# Substitutions in a nanobody against glycine cleavage system H protein

The starting design is a 119-residue nanobody (VHH) that sits on the lipoyl-binding domain of glycine cleavage system H protein from Aliivibrio fischeri, mainly through its CDR2 and CDR3 loops. All structures and effects on binding described here are computed, not measured.

Target sequence: TVTVGISDHAQGLLGDVVFVDLPEVDDEVTTGEGFSLVESVKAASDIYSPVTGVIVEINEELEDSPELVNEEPYESGWIARIK

Starting design: QVQLAETGGGLVQPGGARTLSCAASESVSKIPVMGWYRQAPGKPRELVAEIFKAGVTNYGDSLKGRFTISRDNAANTVNLQMNNLAPEDTALYYCNARLYHRAKRYDYWGQGTQVTVSS

Predicted starting complex, target first:
């Protein structure tokens, strides 16, 4: 199971994240293809999957607290887990 | 499925201005990315402008500064204001909506509206 998010470096380049277009559990993803979108106050970026698999968990806290992507990119700021 | 309908094309004199409008079958405020592309005969389709759900905009490299994209939630349209038009802006202009559904990317296109800039 792989946890997908944005690195500390990437969140710094994006700036303050205001929206994450979360996928849903059971969605299928393919290596190298976009499956989600992150938008900040100054930029937007697609989120690409590092693996082919099925989403088994999403971080629903990002619906109300997208700033966690900036504040805790390796902890509470994760986006999806893929099996 | 998102259905898109472009309006506002036509014949324009060089130096002129025109606003293109794209009506969507879904709420434009809920679509993550909408944009305008154009294609001149014999050339590949190119990005003109796009607008993201939170309001960030992005423009094609050669078009920045002359064109402005905006979203009108009340009218449920995404609009492209084009200023200082030149013959090289002659093209079929397409509205695009990009969204993710079940973690797959979908791009929806209108049929296009022709803008012709004649000298």
């Amino acid at each position: 199971t792989v946890t997908v998010g944005i690195s500390d470096h990437a969140q710094g380049l994006l700036g303050d994240v205001v929206f994450v277009d979360l996928p849903e559990v059971d969605d299928e993803v393919t290596t190298g293809e976009g499956f989600s979108l992150v938008e900040s106050v100054k930029a937007a970026s697609d989120i690409y999957s590092p693996v082919t698999g099925v989403i088994v968990e999403i971080n629903e806290e990002l619906e109300d607290s997208p700033e966690l992507v900036n504040e805790e990119p390796y902890e509470s700021g994760w986006i999806a887990r893929i099996k | 499925q998102v259905q898109l309908a472009e309006t506002g094309g036509g014949l324009v004199q060089p130096g002129g201005a025109r606003t293109l409008s794209c009506a969507a079958s879904e709420s434009v405020s809920k679509i993550p990315v909408m944009g305008w592309y154009r294609q001149a005969p014999g050339k590949p389709r190119e990005l003109v402008a796009e607008i993201f759900k939170a309001g960030v905009t992005n423009y094609g490299d050669s078009l920045k500064g002359r064109f402005t994209i905006s979203r009108d939630n009340a009218a449920n349209t995404v609009n492209l204001q084009m200023n200082n038009l030149a013959p090289e802006d002659t093209a079929l202009y397409y509205c695009n909506a990009r969204l993710y559904h079940r973690a797959k990317r979908y791009d929806y296109w209108g049929q296009g509206t022709q803008v012709t800039v004649s000298s």

Residues are numbered sequentially along each chain, not by an antibody scheme. In CDR2, the backbone from Lys53 to Val56 hydrogen bonds to target Glu39, while Phe52 rests against target Leu37, Glu39 and Ala44. In CDR3, Tyr100 lies over target Gly34, Phe35 and Ser36 and hydrogen bonds to target Asp46. The binder's Arg102 forms salt bridges with Glu24 and Asp27 on the target's acidic surface. Each step is made on the best design so far and compared with it.

## Step 1: R98K

For R98K, the predicted direction of binding is downward. Arg98, in CDR3, only grazes target Asp46, yet with lysine the binder has no reliable placement. The positive charge is retained, and so slight a contact does not explain the loss.

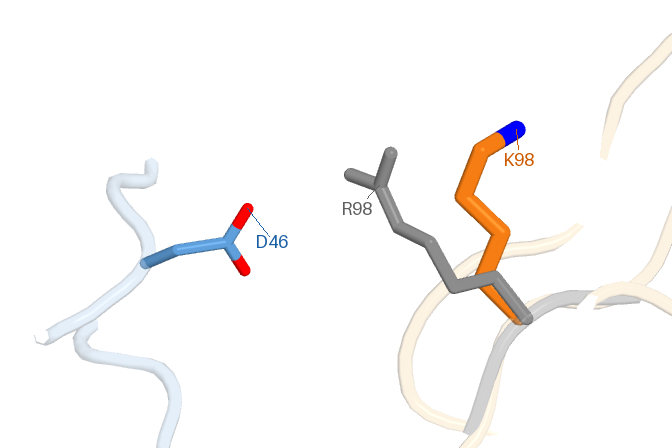
R98K beside target Asp46, with the old side chain gray, the new one orange and target residues blue. Each close-up shows one of several predicted models, with close polar atoms joined by dashes; the text counts only contacts that most of the models share.

## Step 2: F52I

If we introduce F52I, we see looser predicted binding. Phe52 spans target Leu37, Glu39 and Ala44, whereas the isoleucine variant does not dock convincingly. Both residues are hydrophobic, which suggests that the broad, flat ring fits this patch better than a smaller branched chain.

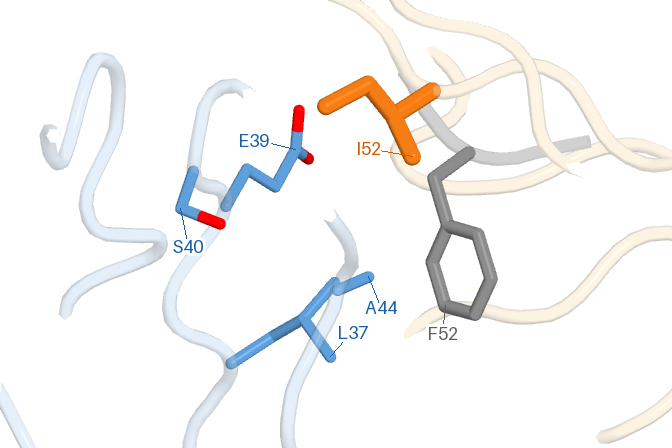
F52I with target Leu37, Glu39, Ser40 and Ala44.

## Step 3: R98H

The R98H variant is predicted to engage the target about as strongly as the best design so far, and is not kept. Histidine brushes target Asp46 as arginine does, and the binder's Tyr100 now also leans on that aspartate. Since histidine is usually neutral, a full positive charge seems unnecessary here in this pose.

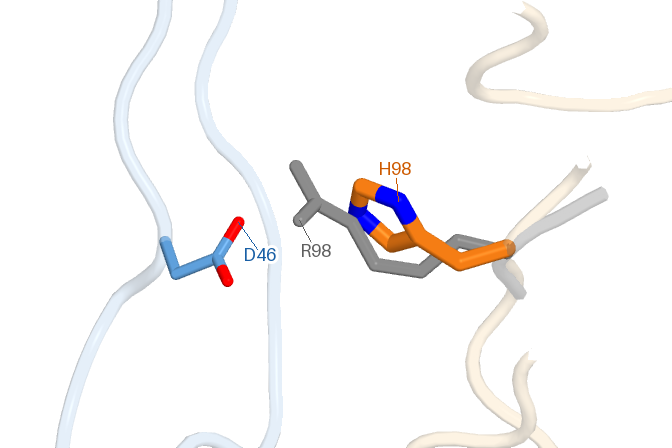
R98H beside target Asp46.

## Step 4: Y100S

With Y100S, predicted binding moves sharply downward. Tyr100 covers the target from Gly34 to Ser36 and hydrogen bonds to target Asp46; with serine, no dependable complex emerges. Serine keeps a hydroxyl, but is probably too short to cover the surface or reach the aspartate.

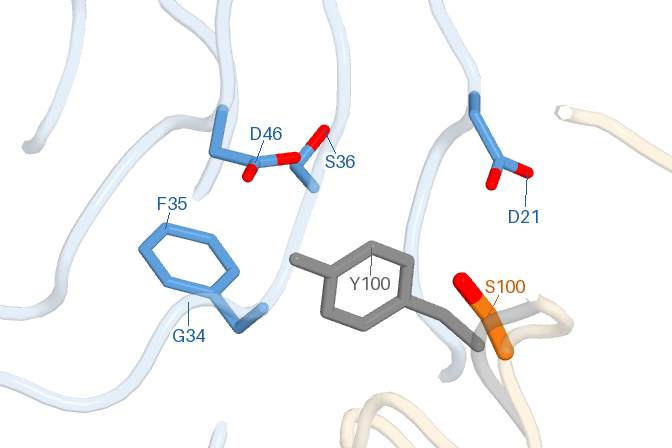
Y100S with target Asp21, Gly34, Phe35, Ser36 and Asp46.

## Step 5: R102L and A103L

Introducing R102L and A103L gives much looser predicted binding. Arg102 pairs with target Glu24 and Asp27, and Ala103 sits against target Asp27 and Phe35. The double variant's position is uncertain. Lost charge pairing or crowding at the alanine site could be responsible, and the substitutions cannot be separated.

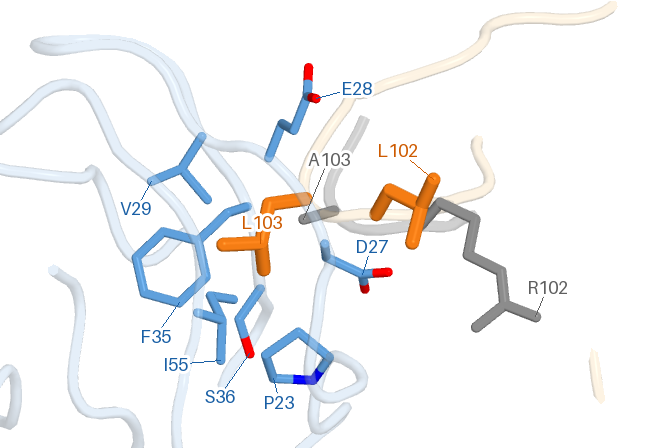
R102L and A103L laid onto the earlier pose, near target Pro23, Asp27 and Phe35.

## Step 6: V33D and A103D

The variant with V33D and A103D is predicted to engage the target far less strongly. Val33, in CDR1, lightly meets target Leu37, and the Ala103 backbone hydrogen bonds to target Asp27. No credible arrangement is found with the aspartates. Negative charge beside a leucine or another carboxylate is plausibly costly, though neither change is isolated.

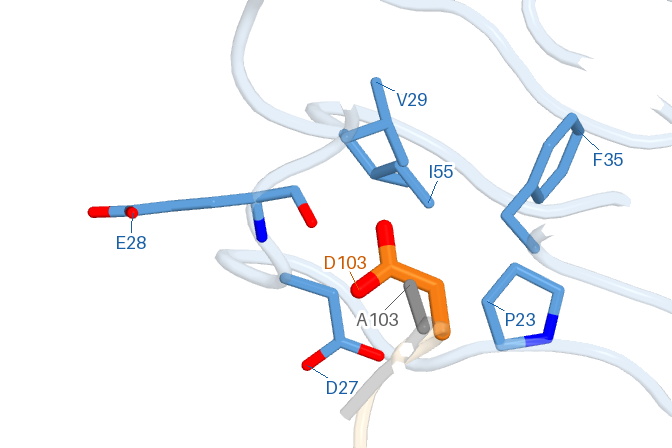
A103D laid onto the earlier pose, near target Asp27, Glu28 and Phe35.

## Step 7: F52R and K53V

For F52R with K53V, the predicted trend is steeply downward. The pair removes the ring lying on target Leu37 and Ala44 and the lysine chain lying on target Phe19, leaving the binder without a well-defined placement. Loss of the ring may contribute, as in step 2, but the valine's share is unknown.

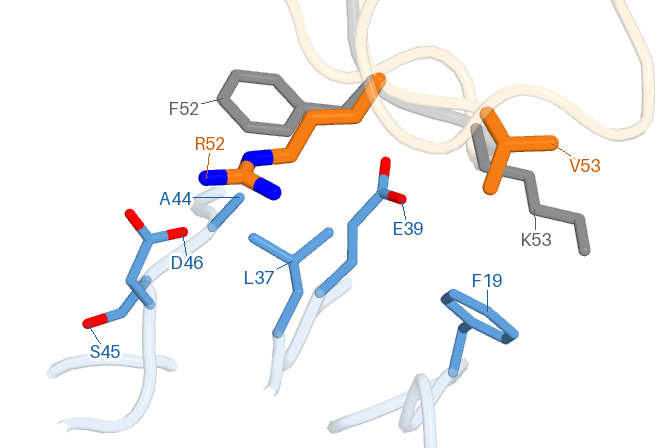
F52R and K53V laid onto the earlier pose, near target Phe19, Leu37, Glu39 and Ala44.

## Step 8: Y100L

If we introduce Y100L, we see much looser predicted binding, with no trustworthy docking. Leucine offers hydrophobic bulk but neither a flat face for target Gly34 to Ser36 nor a hydroxyl for target Asp46. Together with the serine result, this suggests that the site favors tyrosine's combination of ring, reach and polar tip.

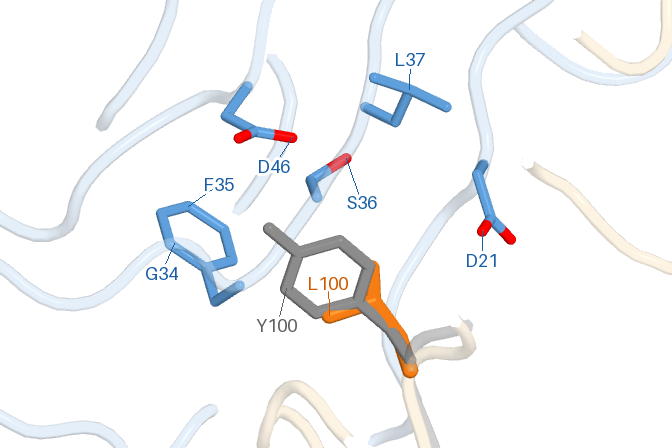
Y100L with target Gly34, Phe35, Ser36, Leu37 and Asp46.

## Step 9: A54Y

The A54Y variant is predicted to engage the target more strongly, and becomes the best design so far. In CDR2, Ala54 contacts only target Glu39. Tyrosine keeps that contact, including the backbone hydrogen bond, and extends onto target Val18 and Phe19. The gain probably comes from covering hydrophobic surface beyond alanine's reach.

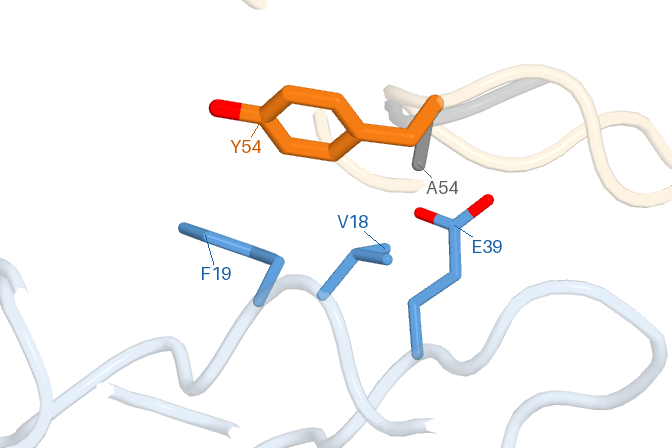
A54Y with target Val18, Phe19 and Glu39.

## Step 10: V33F and Y54I

With V33F and Y54I, predicted binding moves downward, and the binder adopts a different pose. Phe33 lies on target Phe19 and Glu39, where valine only skimmed target Leu37. Ile54 meets target Val18 and Pro66 but lacks the tyrosine's contacts with target Phe19 and Glu39. The new ring may displace CDR2, or isoleucine may anchor it less well.

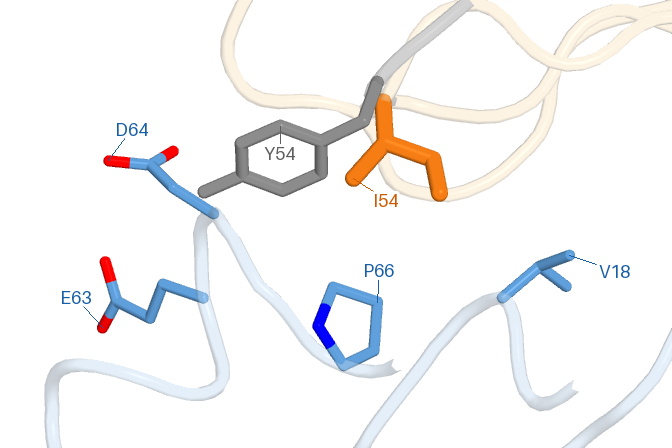
Y54I near target Val18 and Pro66, with the old binder laid onto the new pose.

## Step 11: H101R

Introducing H101R leaves predicted binding about steady. Neither histidine nor arginine makes a persistent target contact from this CDR3 position, although neighboring Tyr100 gains contact with target Leu37. The added charge finds no partner in this pose, and the substitution is not kept.

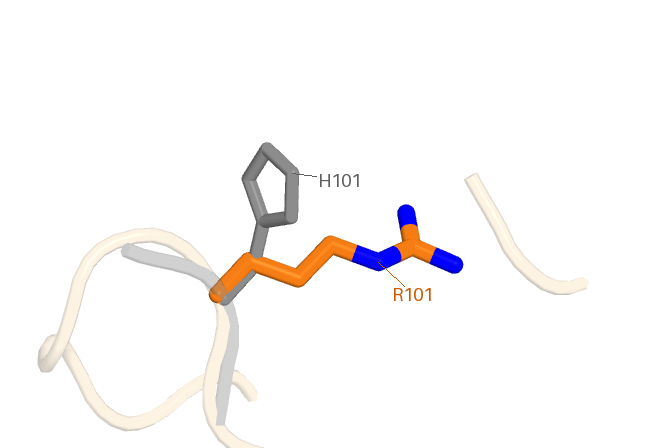
H101R, with no target residue close enough to be drawn.

## Step 12: K30S

The K30S variant is predicted to engage the target about as strongly as the best design so far. Neither side chain at this CDR1 position has a lasting contact with the target, which probably explains the indifference. Lys30 stays.

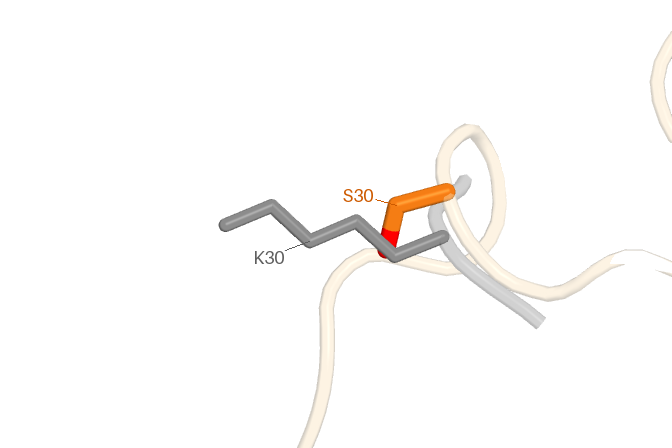
K30S, with no target residue near enough to be shown.

## Step 13: F52I and V56A

For F52I with V56A, the predicted direction is sharply downward. Phe52 and Val56 together cover target Leu37, Glu39 and Lys42 to Ala44, and with both made smaller the complex is poorly defined. F52I is already unfavorable alone, but in an earlier background, so the cost of V56A remains uncertain.

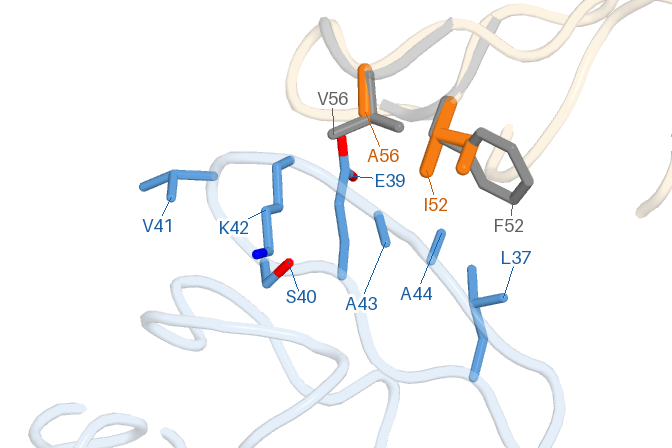
F52I and V56A laid onto the earlier pose, near target Leu37, Glu39, Lys42 and Ala44.

## Step 14: K53Q and R102H

If we introduce K53Q and R102H, predicted binding holds roughly level, and neither is kept. Gln53 retains the backbone hydrogen bond to target Glu39 but loses lysine's contact with target Phe19. His102 exchanges the salt bridges to target Glu24 and Asp27 for a hydrogen bond to Asp27, against which it still rests. Neither positive charge appears essential.

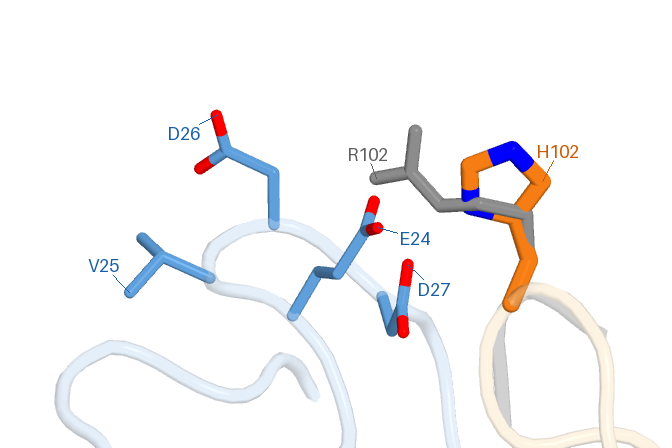
R102H with target Glu24, Val25, Asp26 and Asp27.

## Step 15: H101R and R105E

The variant with H101R and R105E is predicted to engage the target far more strongly, and becomes the best design so far. The pose shifts. Where histidine had no stable contact, Arg101 forms salt bridges with target Glu24 and Glu63, lies along target Leu22 and Glu24, and hydrogen bonds to the backbone of target Pro23. Its own backbone bonds to target Asp21 and Leu22.

Glu105 gives up the salt bridge that Arg105 makes with target Asp46, which now pairs with Arg98. The binder's Pro32 gains contact with target Phe19 and Asp21, and Val56 with target Ala44, while Arg102 and Ala103 lose their bonds to target Asp27. Since H101R alone changes little, R105E may free CDR3 to settle where Arg101 finds partners. R105E is not tested alone, so the gain belongs to the pair.

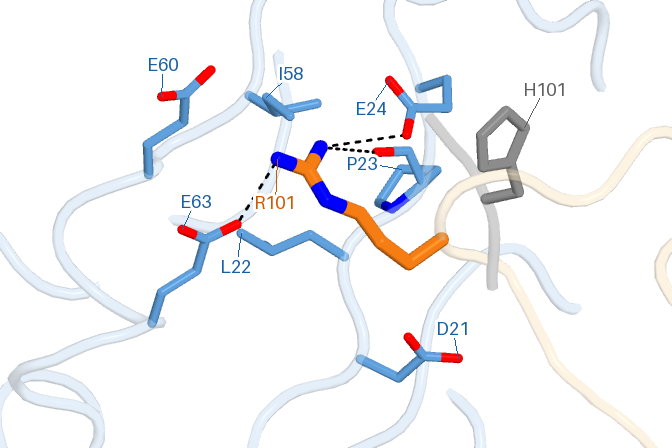
H101R near target Asp21, Leu22, Pro23, Glu24 and Glu63, with the old binder laid onto the new pose.

## Step 16: R98F

With R98F, predicted binding moves downward. Phenylalanine cannot keep the salt bridge to target Asp46 and merely brushes it. The pose shifts: Arg102 again pairs with target Glu24 and Asp27, and the contacts newly gained by Pro32 and Val56 disappear. Arg98 thus seems to help hold the newer pose, whereas histidine suffices in the original one.

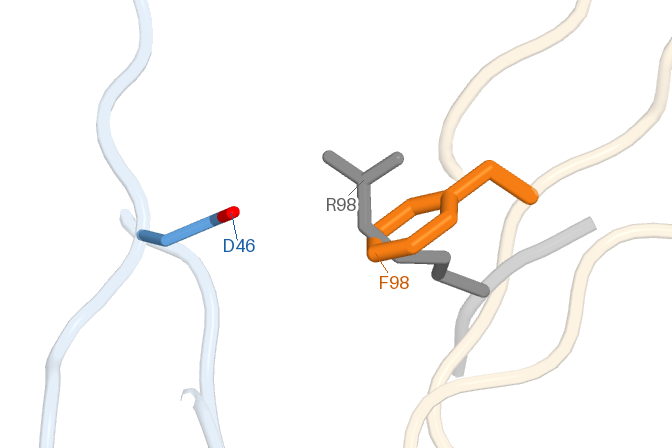
R98F beside target Asp46.

## Step 17: P32F and Y106G

Introducing P32F and Y106G gives much looser predicted binding and no settled placement. Pro32 sits against target Phe19 and Asp21, while Tyr106, in CDR3, lies on target Asp27 and Phe35 and hydrogen bonds to that aspartate. Phenylalanine may crowd the first site, and glycine leaves no side chain at the second; either could account for the drop.

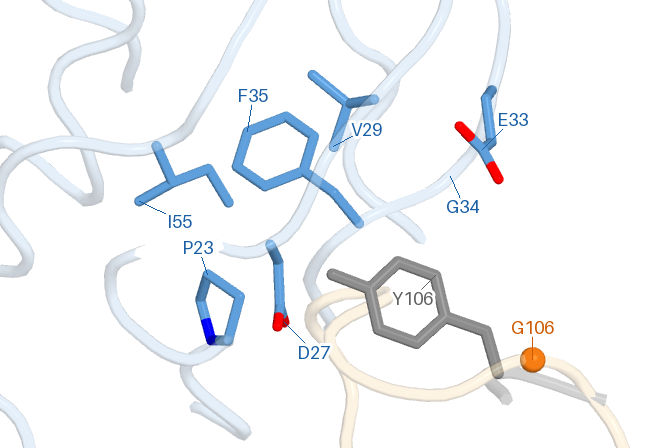
Y106G laid onto the earlier pose, near target Pro23, Asp27 and Phe35.

## Step 18: N58F and L99A

The variant with N58F and L99A is predicted to engage the target far less strongly. In CDR2, Phe58 makes fuller contact with target Ala44 than asparagine does, while Ala99 loses leucine's faint contact with target Asp21. Arg101 also loses contacts with target Leu22, Pro23 and Glu24. Leu99 may support the shape of CDR3, although the new ring could equally disturb the fit.

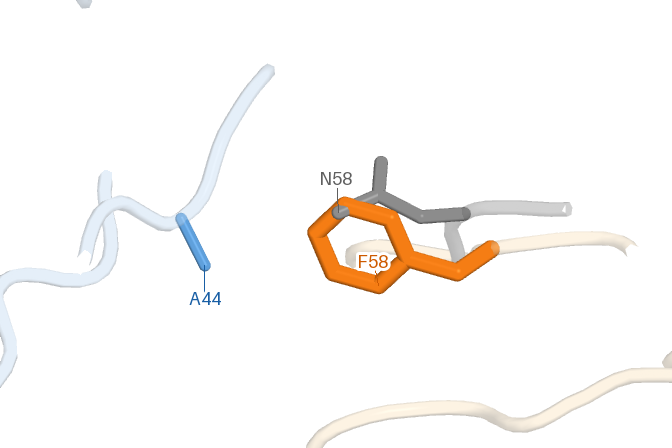
N58F beside target Ala44.

## Step 19: R101Y

For R101Y, the predicted direction is steeply downward. Tyr101 keeps a backbone hydrogen bond to target Asp21 but loses the salt bridges to target Glu24 and Glu63. In a shifted pose it takes up target Gly34 to Ser36 and Asp46, previously the site of Tyr100, and Pro32 and Val56 lose their recently gained contacts. Arginine's charge and reach appear important for holding the loop in place.

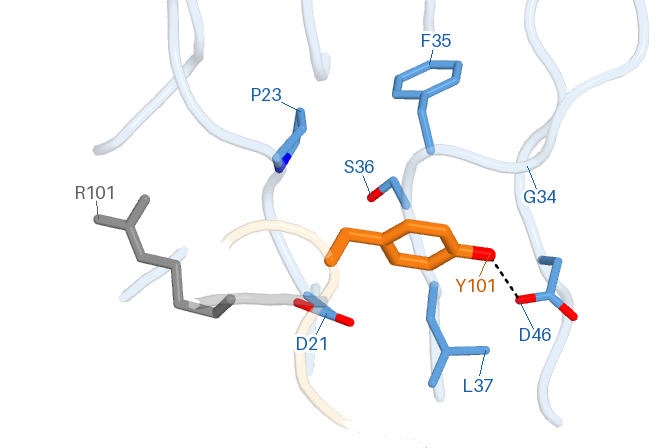
R101Y near target Asp21, Gly34, Phe35, Ser36 and Asp46, with the old binder laid onto the new pose.

## The final design

The best design overall comes from step 15 and carries A54Y, H101R and R105E. It is predicted to bind far better than the starting design, with moderate confidence in the modelled interface.

Final design: QVQLAETGGGLVQPGGARTLSCAASESVSKIPVMGWYRQAPGKPRELVAEIFKYGVTNYGDSLKGRFTISRDNAANTVNLQMNNLAPEDTALYYCNARLYRRAKEYDYWGQGTQVTVSS

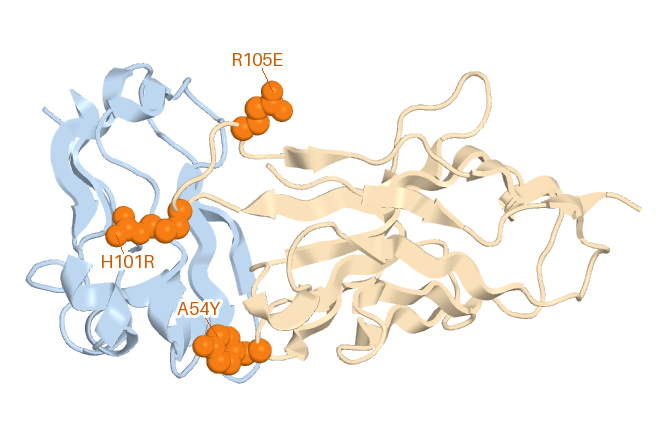
The final complex, with the target pale blue, the binder pale orange and side chains that differ from the start as orange spheres.

## What this target wants from a binder

The predictions favor aromatic side chains on the target's exposed strands. Phe52 covers target Leu37 and Ala44, Tyr54 reaches target Val18 and Phe19, and Tyr100 lies over target Gly34 to Leu37 while bonding to Asp46. The CDR2 backbone holds target Glu39 throughout the retained designs. Pro32, Val56, Leu99 and Tyr106 are prudent to keep, although each is changed only as part of a pair.

On this acidic surface, the predictions favor well-placed positive charge over more of it. Arg101 reaches target Glu24 and Glu63 when accompanied by Glu105, and Arg98 then pairs with target Asp46. Positions 30, 53 and 102 tolerate some neutral polar replacements in the earlier pose.

The changes to avoid, on these predictions, are isoleucine at 52, serine or leucine at 100, lysine at 98 in the original pose, and aromatic replacements for Arg98 or Arg101 in the final one. Paired aspartates at 33 and 103, or paired leucines at 102 and 103, are also disfavored.